Client: The target is a DUF5064 family protein from Pseudomonas: MRPITITKYAQGLRAPQGVWTDADDPNFQRCVFGGQEMLLVSVGDADLTYDLVFMSFKMAGFHSLEVAKESAQAFALKVLKLVTESAATLEPIQFSVERALDPSAPFPG

The starting nanobody, numbered sequentially, is: QVQLQESGGGLVQAGGSLRLSCAASGSLLSSAILGWYRQAPGKQREFVAISFGGFTYYAGSVKGRFTISRDNAKNTVYLQMNSLEPEDTAVYYCNVSQNGEKYWGQGTQVTVSA

This is the structural model for those sequences.
């Protein structure tokens, strides 16, 4: 059996996971899950909402920054599961943009 | 390693249009965070447009007037700027984030006259 090896260029996989950092502007923050970046975006002017974007998926409309951050891991896991299932079945993903069910509560998974 | 070079800036009258280009001299990943930022004299740099994961976001002051796009064949990021106003006068910077690294261009001047 041939081994599965990792290249030295896999810096995302070796970075701290689940740690938020500012991107390039206070309207954006970044976090890494499974070596992939998640972007948190502040949307609007007076009534800010927050979106999470990960691997071409979005969860939109959180009412607080803290709730969006608390939802990030569950969102990332859901996305990774969907992508893994697509690869396992050789079926394209038929998933649309999801809005937060309760914009004031964390995404449970 | 990615190097970025902006072009397409210049002097334009209010109401006019410009398209900025950002040519990359290295591979841009499909997963890259692509952005345009601007800095007017005496102000902090502010975000203008960002593209990530097939989603785009715009600063409120430019929404509906500016469009970020990418041409993979030309390895180039664009900012289409319509209905320009004097308040859009700034140096515009291209930004790419990929593989945990950030790359910035040197900027292109846009000047909008009344």
């Amino acid at each position: 059996m041939r081994p599965i090896t990792i290249t030295k260029y896999a810096q995302g996989l070796r970075a701290p996971q689940g740690v938020w950092t500012d991107a390039d502007d206070p309207n954006f923050q970044r976090c890494v899950f499974g070596g992939q970046e998640m972007l948190l975006v502040s949307v609007g002017d007076a009534d800010l909402t927050y979106d999470l974007v990960f691997m071409s998926f979005k969860m939109a409309g959180f009412h607080s920054l803290e709730v969006a951050k608390e939802s990030a891991q569950a969102f990332a896991l859901k996305v990774l599961k969907l992508v893994t299932e697509s690869a396992a079945t050789l079926e394209p993903i038929q998933f649309s943009v999801e809005r937060a069910l309760d914009p004031s509560a964390p995404f449970p998974g | 390693q990615v190097q970025l070079q902006e072009s397409g800036g210049g002097l334009v009258q209010a109401g006019g249009s410009l398209r900025l280009s950002c040519a990359a001299s290295g591979s841009l990943l499909s997963s890259a965070i692509l952005g345009w930022y601007r800095q007017a004299p005496g102000k902090q740099r502010e975000f203008v447009a960002i593209s990530f994961g097939g989603f785009t976001y715009y600063a409120g002051s430019v929404k509906g007037r500016f469009t970020i796009s990418r041409d993979n064949a030309k390895n180039t990021v664009y900012l289409q700027m319509n209905s320009l106003e004097p308040e859009d006068t700034a140096v515009y910077y291209c930004n790419v984030s990929q593989n945990g690294e950030k790359y910035w261009g040197q900027g292109t001047q846009v000047t909008v006259s009344a």

Consultant: Every structure and outcome here is a computed prediction, not a laboratory measurement.

Client: The nanobody's Ser97, in CDR3, hydrogen-bonds to target Arg30. Would substituting serine 97 to tryptophan outcompete the starting design, our reference?

Consultant: Plausibly not; the predictions look evenly matched. The ring rests against Arg30, perhaps offsetting the lost bond. The reference stays.

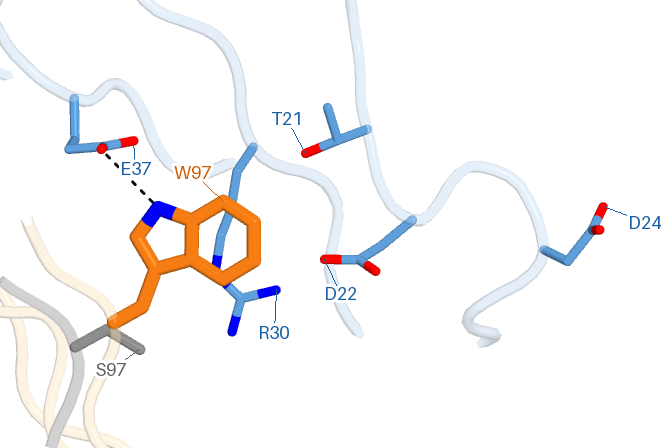
Serine 97 to tryptophan near target Arg30, with the old side chain gray, the new orange and target residues blue. Dashes in these pictures mark polar contacts in a single prediction; the discussion ignores those that don't recur across predictions.

Client: In CDR2, Gly53's backbone bonds to target Ser56, while Tyr57 lies against target Val41, Val43 and Val53 and hydrogen-bonds to Asp51. Describe binding with glycine 53 to leucine plus tyrosine 57 to serine.

Consultant: Predicted binding is far weaker, with no reliable bound arrangement. Either substitution could be responsible.

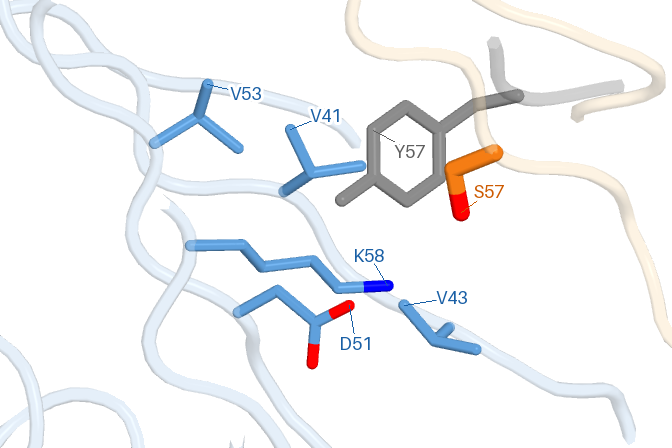
Tyrosine 57 to serine, with target Val41, Val43, Asp51 and Val53.

Client: I'm curious whether tyrosine 57 to arginine alone, at that valine patch, holds the target more firmly.

Consultant: No, far less firmly in the prediction, which finds no convincing complex. A flexible, charged side chain probably suits these hydrophobic valines poorly, despite target Asp51 nearby.

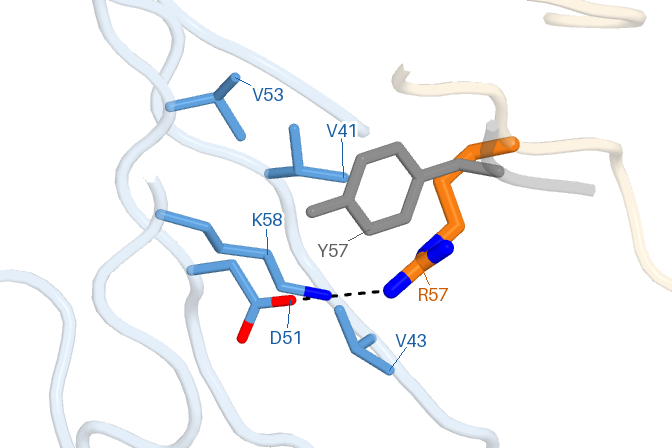
Tyrosine 57 to arginine, with target Val41, Val43, Asp51 and Val53.

Client: CDR2's Ile50 touches target Phe28. Can I order isoleucine 50 to leucine with glycine 53 to proline, beside target Ser56, without losing binding?

Consultant: No, predicted binding drops sharply, and the nanobody's placement becomes uncertain. Proline may distort the loop, but the substitutions aren't separated.

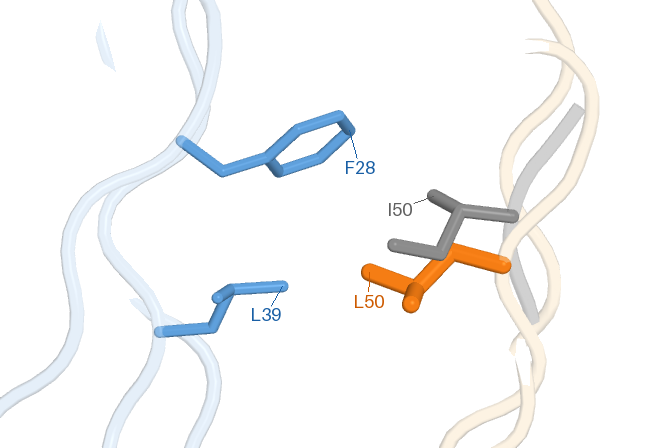
Isoleucine 50 to leucine, with target Phe28 and Leu39.

Client: CDR3's Lys102 forms a salt bridge with target Asp24 but sits near the similarly charged Arg30. Would lysine 102 to asparagine, with tyrosine 57 to tryptophan on the valine patch, outcompete the reference?

Consultant: Yes, plausibly it would, and this design becomes the reference. Trp57 gives up target Asp51 and Val43 but spans Phe28, Leu39, Val41 and Val53. Asn102 touches target Ala23. Broader hydrophobic coverage or relief of charge repulsion could explain the predicted gain.

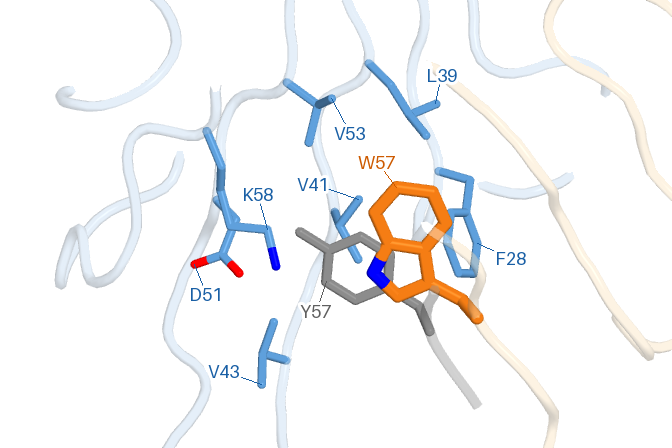
Tyrosine 57 to tryptophan, with target Phe28, Leu39, Val41 and Val53.

Client: Describe binding when asparagine 102, against target Ala23, goes to tryptophan.

Consultant: It is predicted to bind more tightly, so Trp102 joins Trp57 in the reference. It hydrogen-bonds to target Thr21 and lies along Asp22, Ala23 and Arg30, while the nanobody's Ser97 gains a bond to target Glu37. The broad ring probably fills space asparagine leaves open.

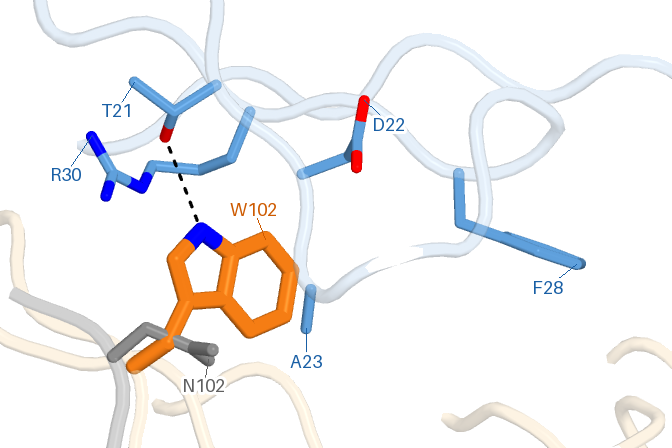
Asparagine 102 to tryptophan, with target Thr21, Asp22, Ala23 and Arg30.

Client: CDR1's Ile33 contacts target Arg30, Glu37 and Leu39, and our Ser97 bonds to that arginine and glutamate. Does isoleucine 33 to methionine with serine 97 to isoleucine hold more firmly?

Consultant: No, far less firmly by prediction, with no dependable docking. Isoleucine cannot make serine's side-chain bonds, though methionine may share the blame.

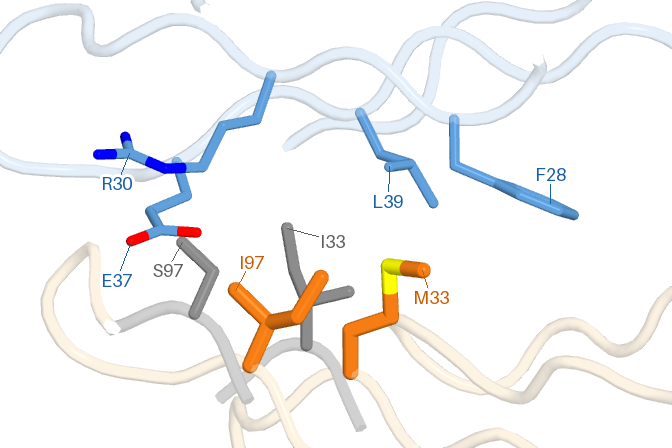
Isoleucine 33 to methionine and serine 97 to isoleucine, with target Arg30, Glu37 and Leu39.

Client: Can I safely order isoleucine 33 to phenylalanine, at that same spot, with isoleucine 50 to valine, beside target Phe28?

Consultant: Yes, predicted binding holds steady, and the reference stays. Phe33 trades target Arg30 and Glu37 for Phe28 and keeps Leu39; Val50 still reaches Phe28. Hydrophobic contact seems preserved overall.

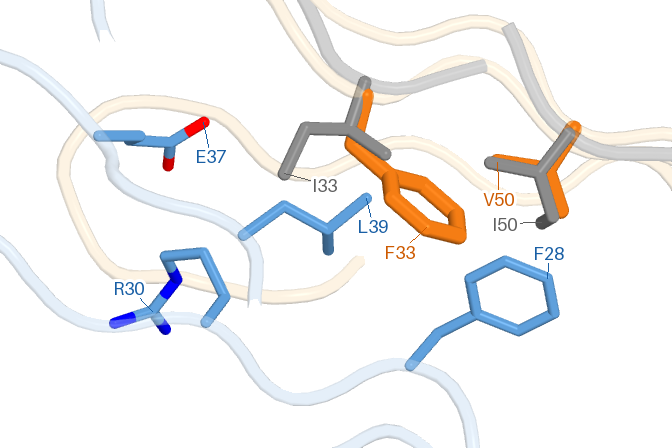
Isoleucine 33 to phenylalanine and isoleucine 50 to valine, with target Phe28 and Leu39.

Client: Trp102 covers the target's Thr21 to Ala23 loop and Arg30. Would tryptophan 102 to tyrosine outcompete it?

Consultant: No, the prediction has it losing. Tyrosine keeps those partners and adds bonds to the loop's backbone, but the nanobody's Ser97 and Gly100 lose their bonds to target Arg30. The larger ring may better support that neighboring network.

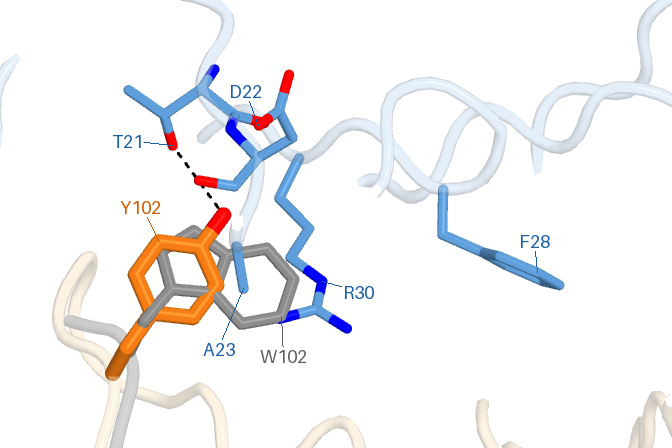
Tryptophan 102 to tyrosine, with target Thr21, Asp22, Ala23 and Arg30.

Client: Describe binding with serine 97 to lysine, replacing the hydroxyl that bonds to target Arg30 and Glu37.

Consultant: Predicted binding is far weaker. Lysine forms a salt bridge with Glu37 but presses against Arg30, and bonds vanish from our Tyr37, Gly100 and Trp102 to target Asp25, Arg30 and Thr21, respectively. Since tryptophan was tolerated here in the starting design, positive charge seems a likelier culprit than size.

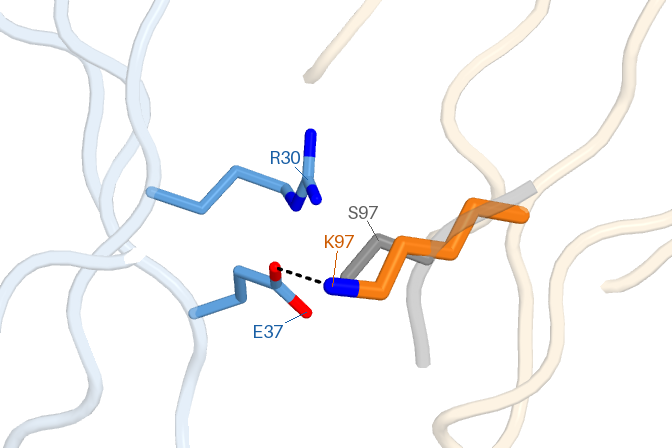
Serine 97 to lysine, with target Arg30 and Glu37.

Client: CDR2's Phe52 touches target Glu37, Leu39 and Val53, and Trp57 covers the hydrophobic patch. I'm curious whether phenylalanine 52 to leucine with tryptophan 57 to tyrosine binds more firmly.

Consultant: No, about as firmly in the prediction, so the reference stands. Leu52 keeps target Leu39 and Val53, while Tyr57 lies on Val41 and Val43 and regains the Asp51 bond. Either ring seems workable at 57.

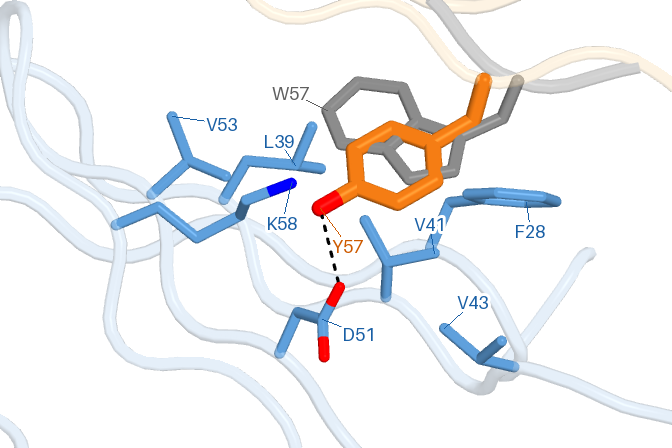
Tryptophan 57 to tyrosine, with target Phe28, Leu39, Val41, Val43 and Asp51.

Client: Can I order isoleucine 50 to leucine with glycine 53 to asparagine, at the contacts with target Phe28 and Ser56, without losing binding?

Consultant: No, binding is expected to drop steeply. Leu50 keeps Phe28 and adds target Leu39, but Asn53 bonds to target Met55's backbone instead of Ser56, and our Trp57 leaves Phe28. A side chain at 53 may shift the loop, though leucine's role isn't isolated.

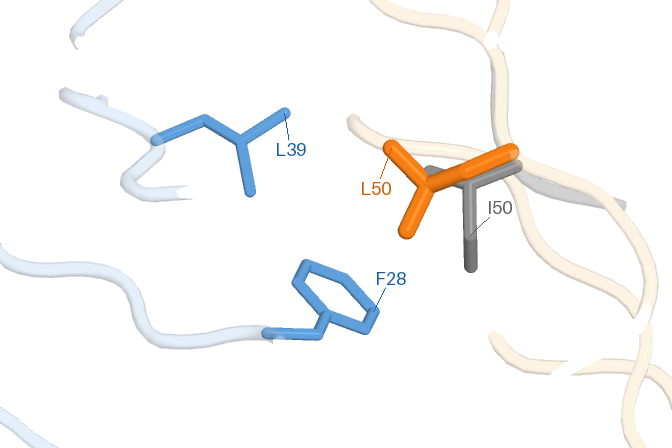
Isoleucine 50 to leucine, with target Phe28 and Leu39.

Client: Ile33 touches target Arg30, Glu37 and Leu39, and Ile50 touches Phe28. Would isoleucine 33 to proline with isoleucine 50 to methionine outcompete the reference?

Consultant: No, it is predicted to lose. Met50 retains Phe28, but Pro33 no longer reaches Arg30, and our Ser97 and Gly100 lose their bonds to target Glu37. Either substitution might unsettle CDR3.

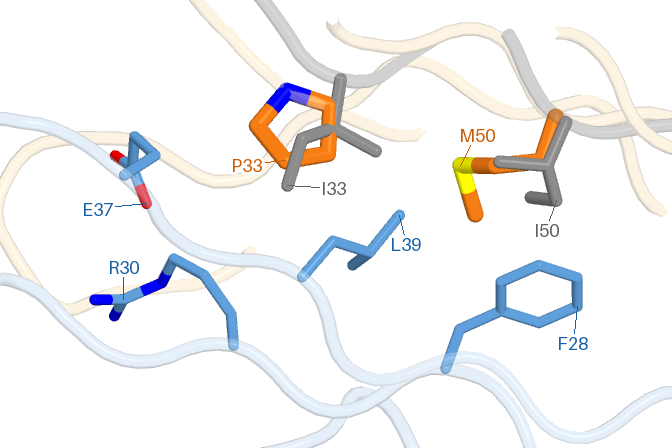
Isoleucine 33 to proline and isoleucine 50 to methionine, with target Phe28, Arg30, Glu37 and Leu39.

Client: CDR3's Asn95 only grazes target Ala23. Describe binding with asparagine 95 to serine plus glycine 53 to leucine, beside target Ser56.

Consultant: It is modelled as far weaker, with no credible complex. Every poor design containing a substitution at 53 adds to the suspicion there, but Ser95 could contribute.

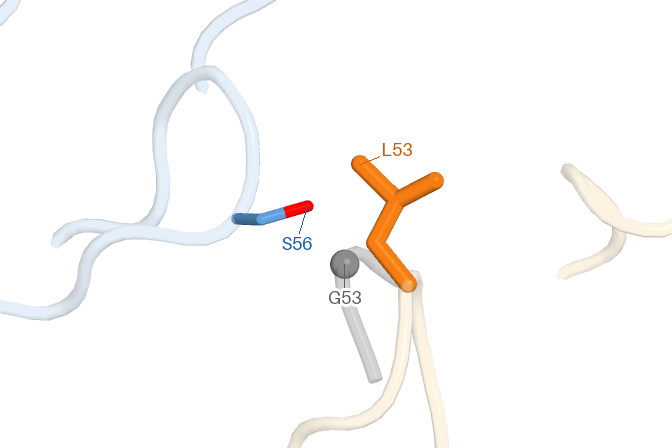
Glycine 53 to leucine, with target Ser56.

Client: CDR3's Glu101 just brushes target Arg30 and Glu37. Does glutamate 101 to asparagine hold the target more firmly?

Consultant: No, just as firmly by prediction, and the reference is unchanged. Asparagine stays equally peripheral, so this charge probably matters little.

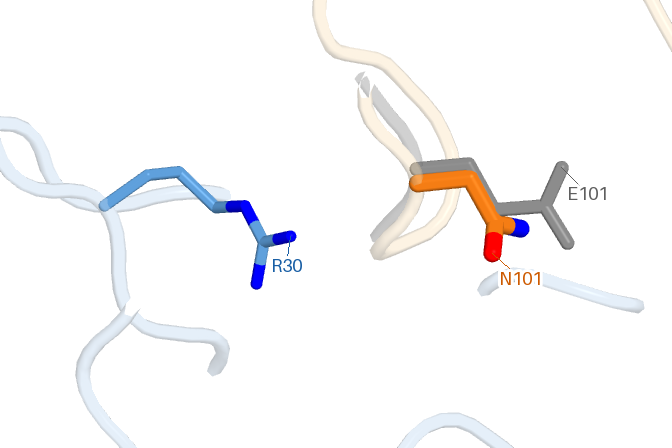
Glutamate 101 to asparagine, with target Arg30.

Client: Can I safely order glycine 53 to leucine by itself, at the backbone bond to target Ser56?

Consultant: No, predicted binding falls sharply and no trustworthy arrangement emerges. This substitution alone could account for the losses in both paired designs containing it. The loop probably needs glycine's small size or backbone freedom.

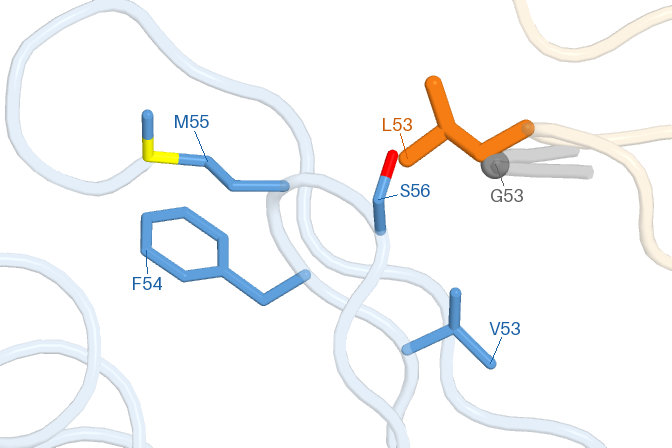
Glycine 53 to leucine, with target Val53, Phe54, Met55 and Ser56.

Client: CDR2's Phe55 rests on target Val53, Ser56 and Lys58. Would phenylalanine 55 to proline, with isoleucine 33 to glycine beside target Arg30, Glu37 and Leu39, outcompete the reference?

Consultant: No, it is predicted to lose heavily, without a clear binding position. Both substitutions remove hydrophobic surface and alter backbone flexibility, so either might be responsible.

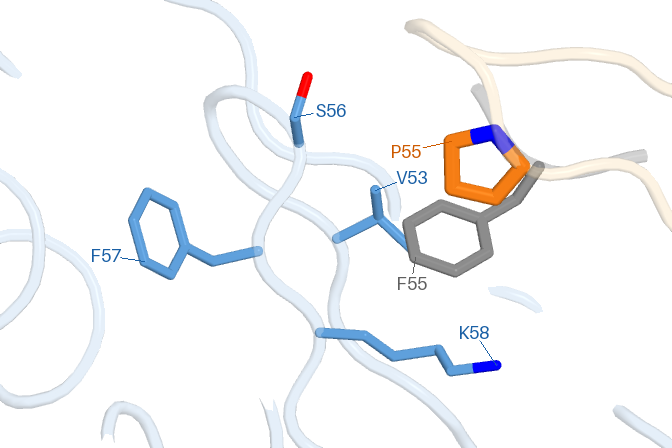
Phenylalanine 55 to proline, with target Val53, Ser56, Phe57 and Lys58.

Client: Which design is best overall?

Consultant: The one carrying tyrosine 57 to tryptophan and lysine 102 to tryptophan. It is predicted to bind far better than the start, with moderate confidence in the interface: QVQLQESGGGLVQAGGSLRLSCAASGSLLSSAILGWYRQAPGKQREFVAISFGGFTWYAGSVKGRFTISRDNAKNTVYLQMNSLEPEDTAVYYCNVSQNGEWYWGQGTQVTVSA

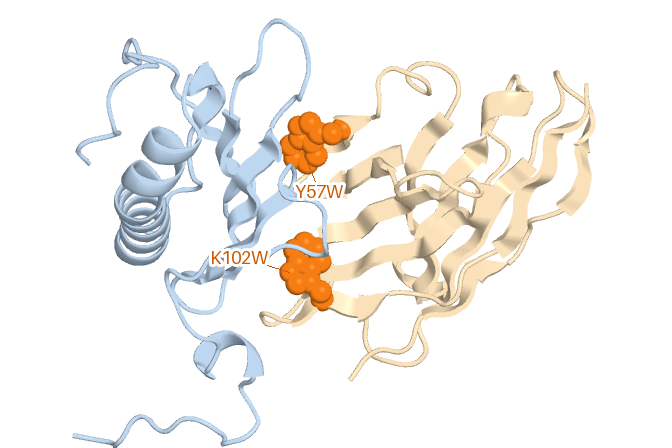
The final complex, target pale blue and nanobody pale orange, with side chains that differ from the start as orange spheres.

Client: What does this target want from a binder?

Consultant: The predictions favor hydrophobic cover over target Phe28, Leu39, Val41 and Val53. That comes from an aromatic ring at nanobody position 57, supported by nonpolar side chains at 33, 47, 50, 52 and 55. They favor glycine at 53, bonding to target Ser56, and tryptophan at 102, against the target's Thr21 to Ala23 loop and Arg30.

In the best model, the nanobody's Ser97 and Gly100 bond to target Arg30 and Glu37, while framework Tyr37 and Arg45 engage target Asp25 and Asp24. Position 101 looks forgiving.

The predictions argue against a side chain at 53, arginine at 57 and lysine at 97. A new salt bridge or hydrogen bond can still accompany weaker predicted binding when neighboring contacts are lost.